Engineer: The target is a glutaredoxin domain-containing protein from Candidatus Pacearchaeota.

Target sequence: MKIALYSIPNCIHAEAFKIFLKKNNLPHKEIKINNENIHELRKLSFQDKISILKVTKSHGITIFTGFNEYSLNLNIIEHIKKYNPKIRT

Starting minibinder: GLSEYEINKLYFDMYDDMEAVVEKAKKNGDKSKVKKEIEKIIKKYAKKLGMSAKELTKHIKEALEDLEEELNN

The two are predicted to dock like this:
């Protein structure tokens, strides 16, 4: 699983994504949106006003346009519960 | 010890490596090396996670079953 945040400056959705990712100990990369790369955001989500989260799994890519905790829990947290079992270290 | 963040990263990297093996085998039509390559990946990440390859294999049994199903479909 790969997680990428396409963050618009001063976007409340981007901050909510960051809080969720940190709270759940989720490795990710951040792509800060500017005039040079905003076309990437448009290509992925067909808009340029709301930050997105791109989740890549073996069976495909899911694009979350704006923060929704319920949808992220179903896609990410349920995946981790199934595939990343707790281990004794 | 490892943080929860580091553990999740190791699992994500391990499964990405395993899926790359399966995708290559499906693309090439050659499944003969998949088991050995998966066992090599398990040994690599078991060491990083601080457990035996046998213990890691037990913990990820459901994921290995799903990977095998993907390989055959």
């Amino acid at each position: 699983m790969k997680i990428a945040l396409y963050s618009i400056p001063n976007c409340i959705h981007a901050e909510a994504f960051k809080i969720f990712l940190k709270k759940n100990n989720l490795p990710h990369k951040e792509i800060k949106i500017n005039n040079e790369n905003i076309h990437e955001l448009r290509k992925l989500s067909f808009q340029d006003k709301i930050s997105i989260l791109k989740v890549t799994k073996s069976h495909g890519i899911t694009i979350f346009t704006g923060f929704n905790e319920y949808s992220l829990n179903l896609n990410i947290i349920e995946h981790i519960k199934k595939y990343n079992p707790k281990i004794r270290t | 010890g490892l943080s929860e963040y580091e553990i999740n990263k190791l699992y994500f990297d391990m499964y990405d490596d395993m899926e790359a093996v399966v995708e290559k085998a499906k693309k090439n039509g050659d499944k003969s090396k998949v088991k050995k390559e998966i066992e090599k990946i398990i040994k690599k990440y078991a060491k990083k996670l601080g457990m035996s390859a046998k213990e890691l294999t037990k913990h990820i049994k459901e994921a290995l079953e799903d990977l095998e199903e993907e390989l055959n479909n």

Analyst: Every structure and outcome here is a computational prediction, not an assay result.

Engineer: In the binder, F12 rests against target M1, P27 and I80, Y15 hydrogen-bonds to target Y83's backbone, and E62 forms a salt bridge with target K82. Do F12->M, Y15->M and E62->P weaken binding?

Analyst: Yes, predicted binding is weaker. M12 adds target I3, but the pose shifts and that hydrogen bond and salt bridge disappear. Proline may also distort helix 3. The starting design remains the incumbent.

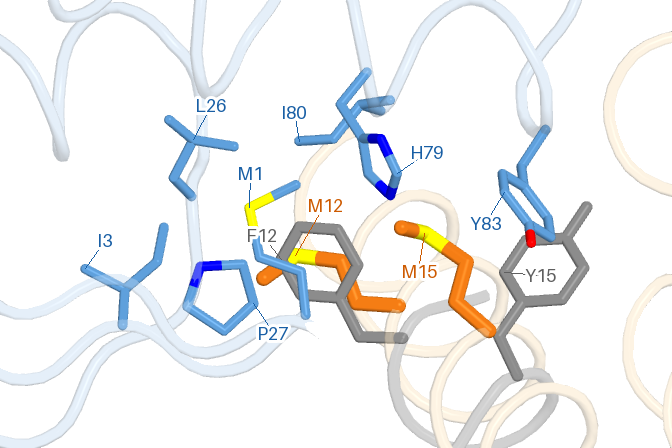
F12->M and Y15->M near target M1, P27 and Y83, with old side chains gray, new ones orange and target residues blue. The close-ups each come from a single predicted structure, whose polar contacts are dashed; the text goes by what most predictions agree on, which may be fewer bonds.

Engineer: Is F12->M favourable alongside H59->N? Binder H59 only grazes target P85 and I87.

Analyst: No, the prediction is strongly unfavourable. No reliable pose emerges, so contacts cannot explain it.

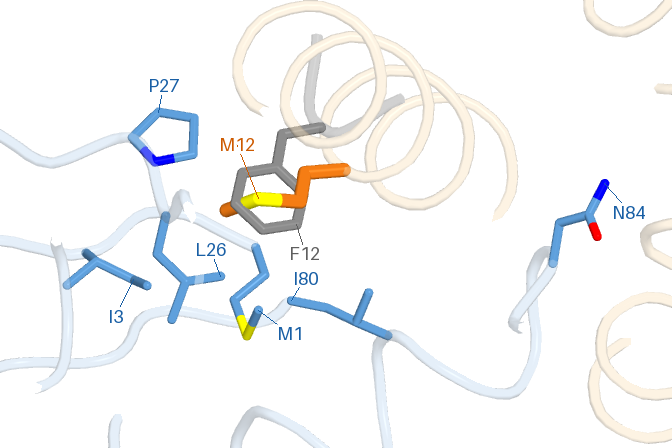
F12->M near target M1, P27 and I80.

Engineer: Evaluate E4->M, Y5->F and D66->N. E4 hydrogen-bonds to target N25, Y5 lies along target N25, L26 and P27, and D66 bonds to target K82 and Y83.

Analyst: The design probably underperforms the incumbent by far, and its placement is uncertain. Removing both carboxylates may sacrifice polar anchors.

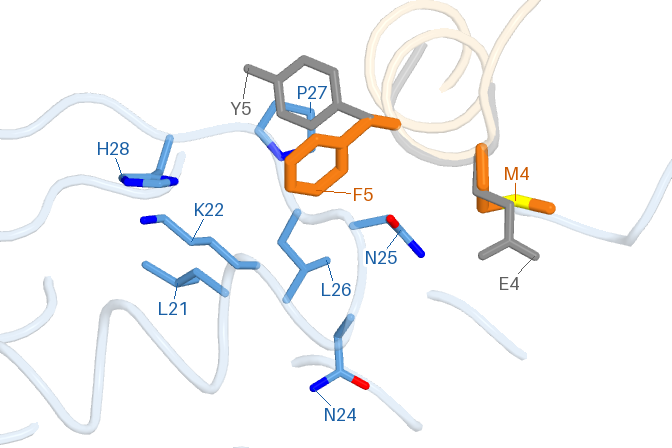
Y5->F and E4->M, overlaid on the earlier pose, near target N25, L26 and P27.

Engineer: Any benefit from Y11->M with D66->L? Y11 contacts target N84 and P85, hydrogen-bonding to P85's backbone, while D66 pairs with target K82.

Analyst: None, they are a predicted liability. M11 still meets N84 and P85, and L66 touches target Y83, but neither can make the old polar bonds, which is the likely cost.

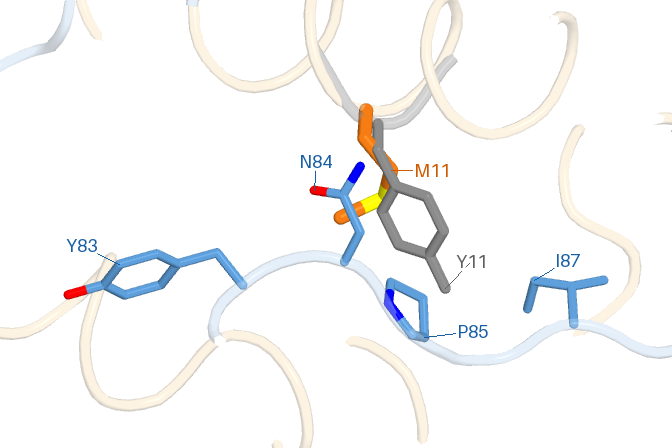
Y11->M beside target N84 and P85.

Engineer: Do N8->Q, F12->W and E62->Q loosen the hold? N8 hydrogen-bonds to target N25 and N84, F12 covers the hydrophobic patch around target I80, and E62 pairs with target K82.

Analyst: Yes, the modelled hold is greatly reduced, with no dependable pose. Larger side chains may crowd helix 1's contact face, and glutamine lacks glutamate's charge.

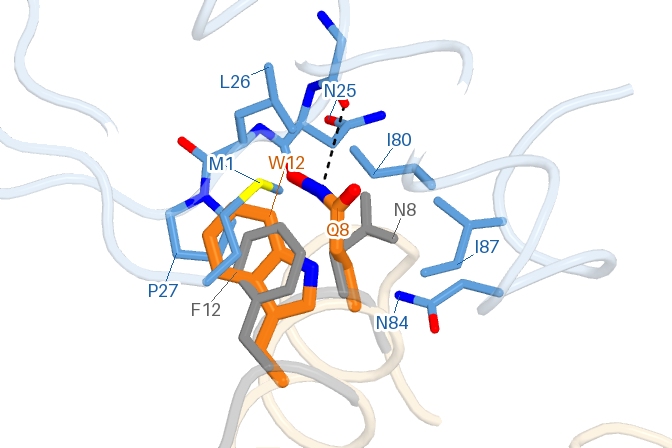
F12->W and N8->Q near target N25, P27, I80 and N84.

Engineer: Do Y11->A, F12->M and H59->N make a weaker binder? The old residues meet target N84 and P85, the I80 patch, and the edge of P85, respectively.

Analyst: Not weaker; far stronger, by prediction. This becomes the incumbent. In a shifted pose, A11 sits against target Y83, M12 adds target I3 and a backbone hydrogen bond with target M1, and N59 bonds to target P85's backbone. The other two mutations fare badly without Y11->A, so alanine is decisive in this combination, perhaps by letting helix 1 settle closer.

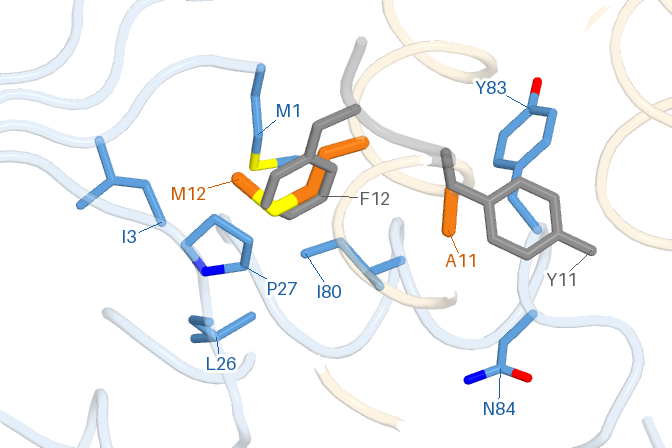
F12->M and Y11->A near target M1, I3, I80 and Y83.

Engineer: Are E19->R and N59->Q favourable? E19 brushes target S58 and H59, and N59 bonds to target P85's backbone.

Analyst: No, they are predicted to be very unfavourable. R19 remains peripheral, while Q59 bonds to target K86's backbone instead and binder I7 loses K86. Asparagine's shorter reach may fit better, or arginine may suit this lysine-rich target poorly.

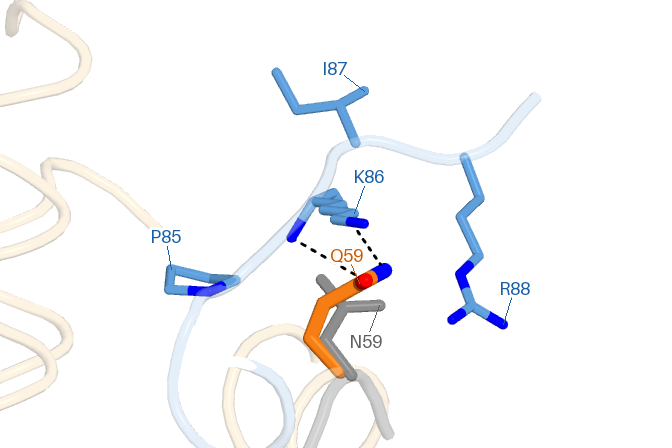
N59->Q beside target P85 and K86.

Engineer: Evaluate I60->Q with L67->Y. I60 leans on target Y83, which L67 scarcely reaches.

Analyst: The design probably falls far below the incumbent, and no clear pose forms. Polar glutamine may be a poor partner for that aromatic ring.

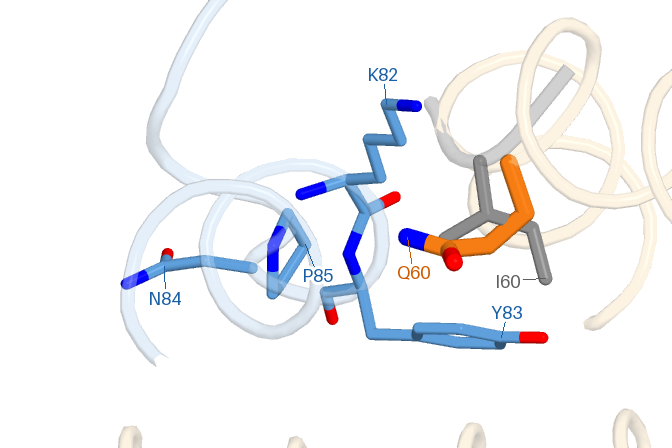
I60->Q, overlaid on the earlier pose, near target Y83 and P85.

Engineer: Any benefit from Y15->W with A63->P? Y15 touches target M1, K57, H59, H79 and Y83, and A63 sits against target K82 and Y83.

Analyst: None, they are a large predicted liability. The pose shifts and both positions keep only Y83, although W15 bonds to its backbone. Tryptophan may be too bulky, and proline may kink helix 3.

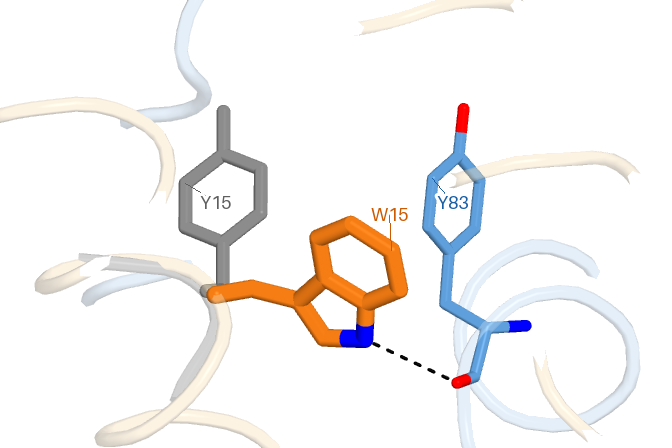
Y15->W beside target Y83, with the old binder overlaid on the new pose.

Engineer: Do N8->E and M12->I reduce the hold? N8 hydrogen-bonds to target N24, N25 and N84, and M12 fills the I80 patch.

Analyst: Yes, the computed hold drops sharply and the pose is unresolved. Glutamate cannot donate hydrogen bonds to backbone carbonyls, and branched isoleucine may lack methionine's reach.

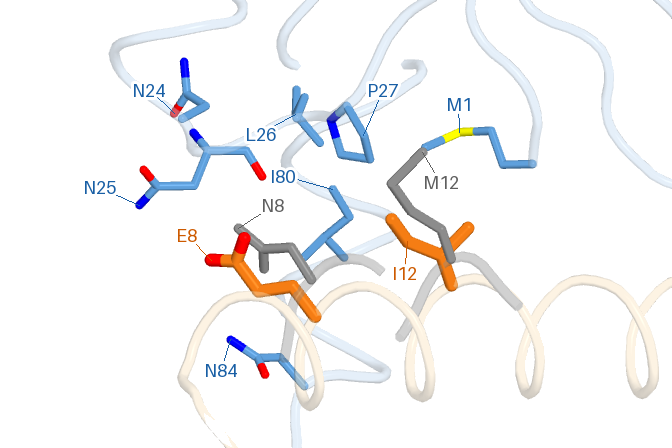
M12->I and N8->E near target M1, N24, N25 and I80.

Engineer: Do E19->P, I60->F and E62->A weaken binding? E19 skims target S58 and H59, I60 contacts target Y83, and E62 pairs with target K82.

Analyst: Yes, expected binding is much weaker. F60 adds target P85 and A62 meets target T89, but the salt bridge goes, as does binder N8's bond to target N84. Proline in helix 1 may also contribute.

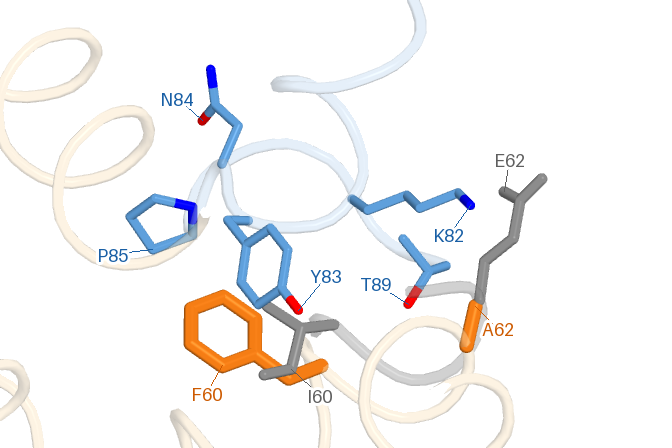
I60->F and E62->A near target K82, Y83, P85 and T89.

Engineer: Are E4->R, A11->E and E62->N favourable? The old residues touch target N25, Y83 and K82, respectively.

Analyst: No, the prediction is highly unfavourable, without a trustworthy pose. Glutamate may crowd the space alanine leaves, and asparagine cannot make the salt bridge.

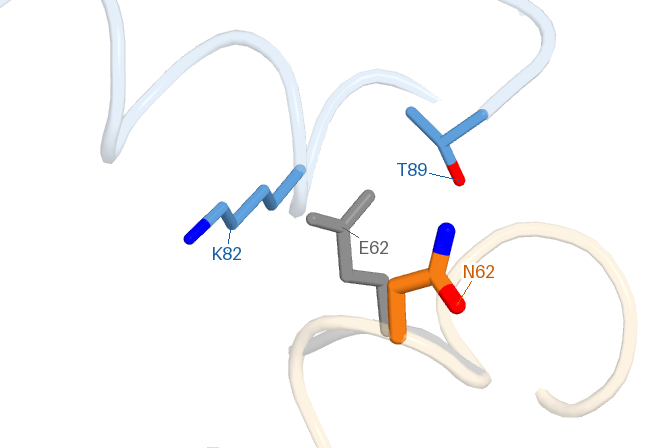
E62->N, overlaid on the earlier pose, near target K82 and T89.

Engineer: Evaluate N8->H with M18->Y. N8 bonds to the target's N24 and N25 backbone and to N84, while M18 rests on target Y83.

Analyst: The design probably trails the incumbent by far, with no settled pose. Either ring may be too bulky for its site.

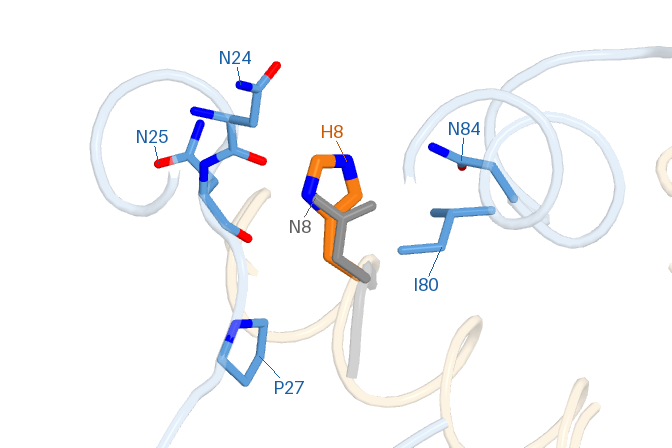
N8->H near target N24, N25 and N84.

Engineer: Any benefit from D16->N, E62->K and A63->Q? D16 bonds to target M1's backbone, E62 pairs with target K82, and A63 touches K82 and target Y83.

Analyst: None, the predicted penalty is large. The pose shifts, N16 trades its bond for contact with target K2, Q63 keeps only Y83, and K62 finds no stable partner. Losing acids near target lysines plausibly hurts.

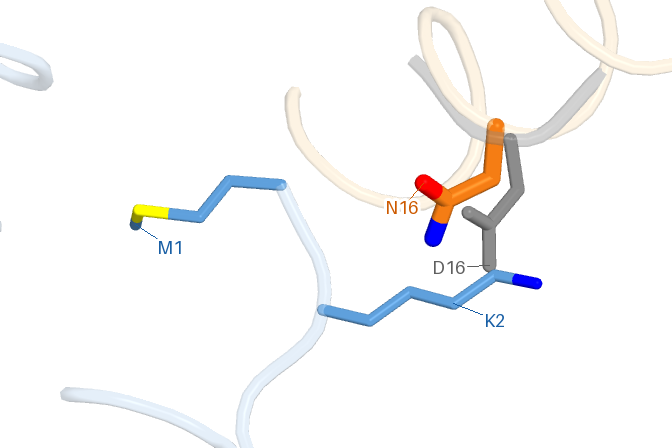
D16->N near target M1 and K2, with the old binder overlaid on the new pose.

Engineer: Do M12->D, N59->K and E62->Y loosen the hold? The old residues engage the target's I80 patch, P85 and K82, respectively.

Analyst: Yes, the modelled hold is far looser, and the binder cannot be placed reliably. Aspartate would bring charge into a hydrophobic patch, though all three mutations could contribute.

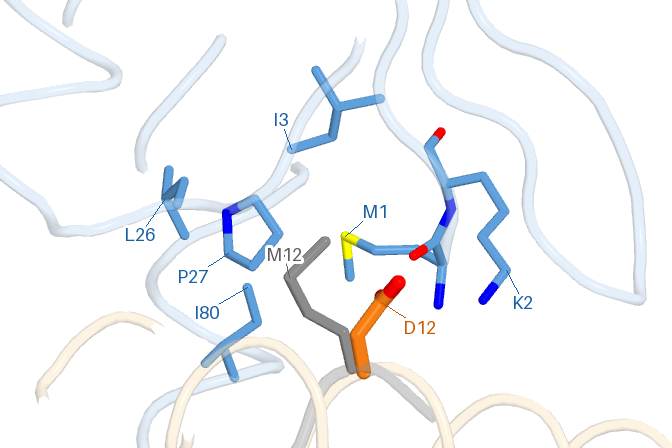
M12->D, overlaid on the earlier pose, near target M1, I3, P27 and I80.

Engineer: Do Y15->M and L49->F make a weaker binder? Y15 spans target M1, K57, H59, H79 and Y83, and L49 touches target P85.

Analyst: No, predicted binding is stronger, making this the incumbent. M15 contacts target M1, H79, I80 and Y83, and F49 stays on P85. Binder D16 gains a salt bridge with target K2, although N8 loses target N84. Flexible methionine may fit better here, but neither mutation is isolated, and Y15->M also appears in the first design, which fares worse.

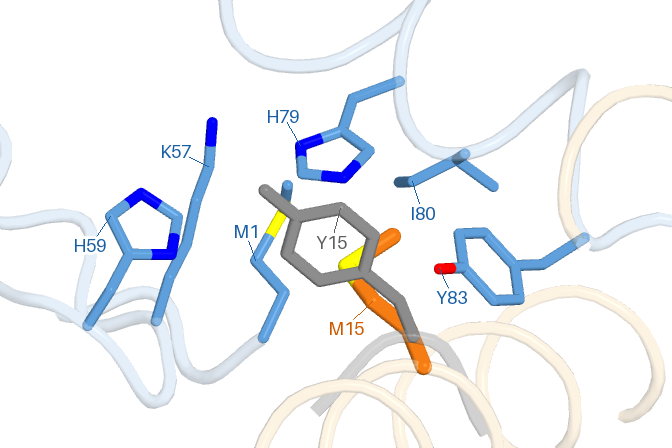
Y15->M among target M1, H79, I80 and Y83.

Engineer: Are M14->L, E19->G and F49->W favourable? M14 touches target Y83, E19 now hydrogen-bonds to target H79 and Y83, and F49 contacts target P85.

Analyst: No, they are predicted to be unfavourable. L14 and W49 keep their partners, but G19 loses those bonds, and binder I7 and M51 slip off target K86. Glycine may also destabilise helix 1.

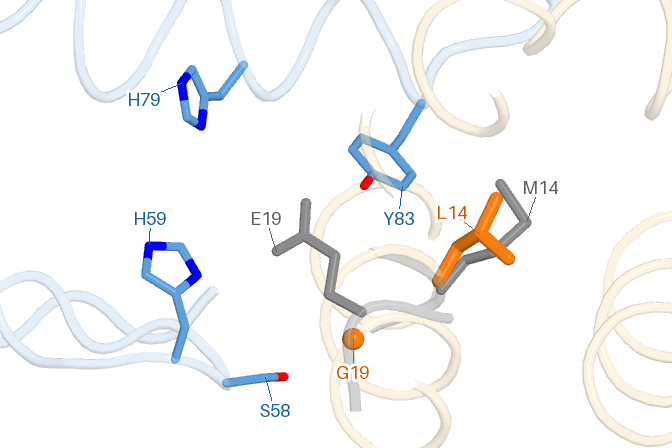
E19->G and M14->L near target S58, H79 and Y83.

Engineer: Which design is best overall?

Analyst: The incumbent carrying Y11->A, F12->M, Y15->M, L49->F and H59->N. It has a confidently modelled interface and is predicted to bind far better than the start.

Final sequence: GLSEYEINKLAMDMMDDMEAVVEKAKKNGDKSKVKKEIEKIIKKYAKKFGMSAKELTKNIKEALEDLEEELNN

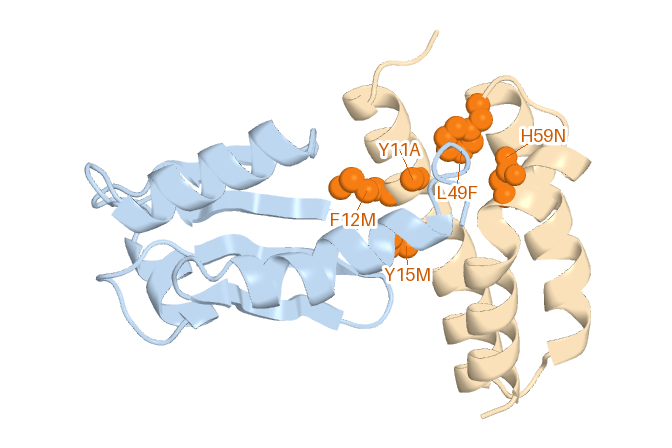
The final complex, with the target pale blue, the binder pale orange and side chains that differ from the start as orange spheres.

Engineer: What does this target want from a binder?

Analyst: The predictions favor a small residue at binder position 11, combined with methionines at 12 and 15 over the target's M1 and I80 patch. Nonpolar binder residues 14, 18, 60 and 63 surround target Y83, while 49 covers target P85. Asparagines at binder 8 and 59 suit the target's backbone at N24, N25 and P85. Acids at binder 16, 62 and 66 face target K2 and K82, and E19 bonds to target H79 and Y83.

The predictions disfavor designs that put proline in helices, strip those acids, replace N8, or add bulk or charge to the hydrophobic patch. These mutations all come in groups, so the effect of each alone remains an inference.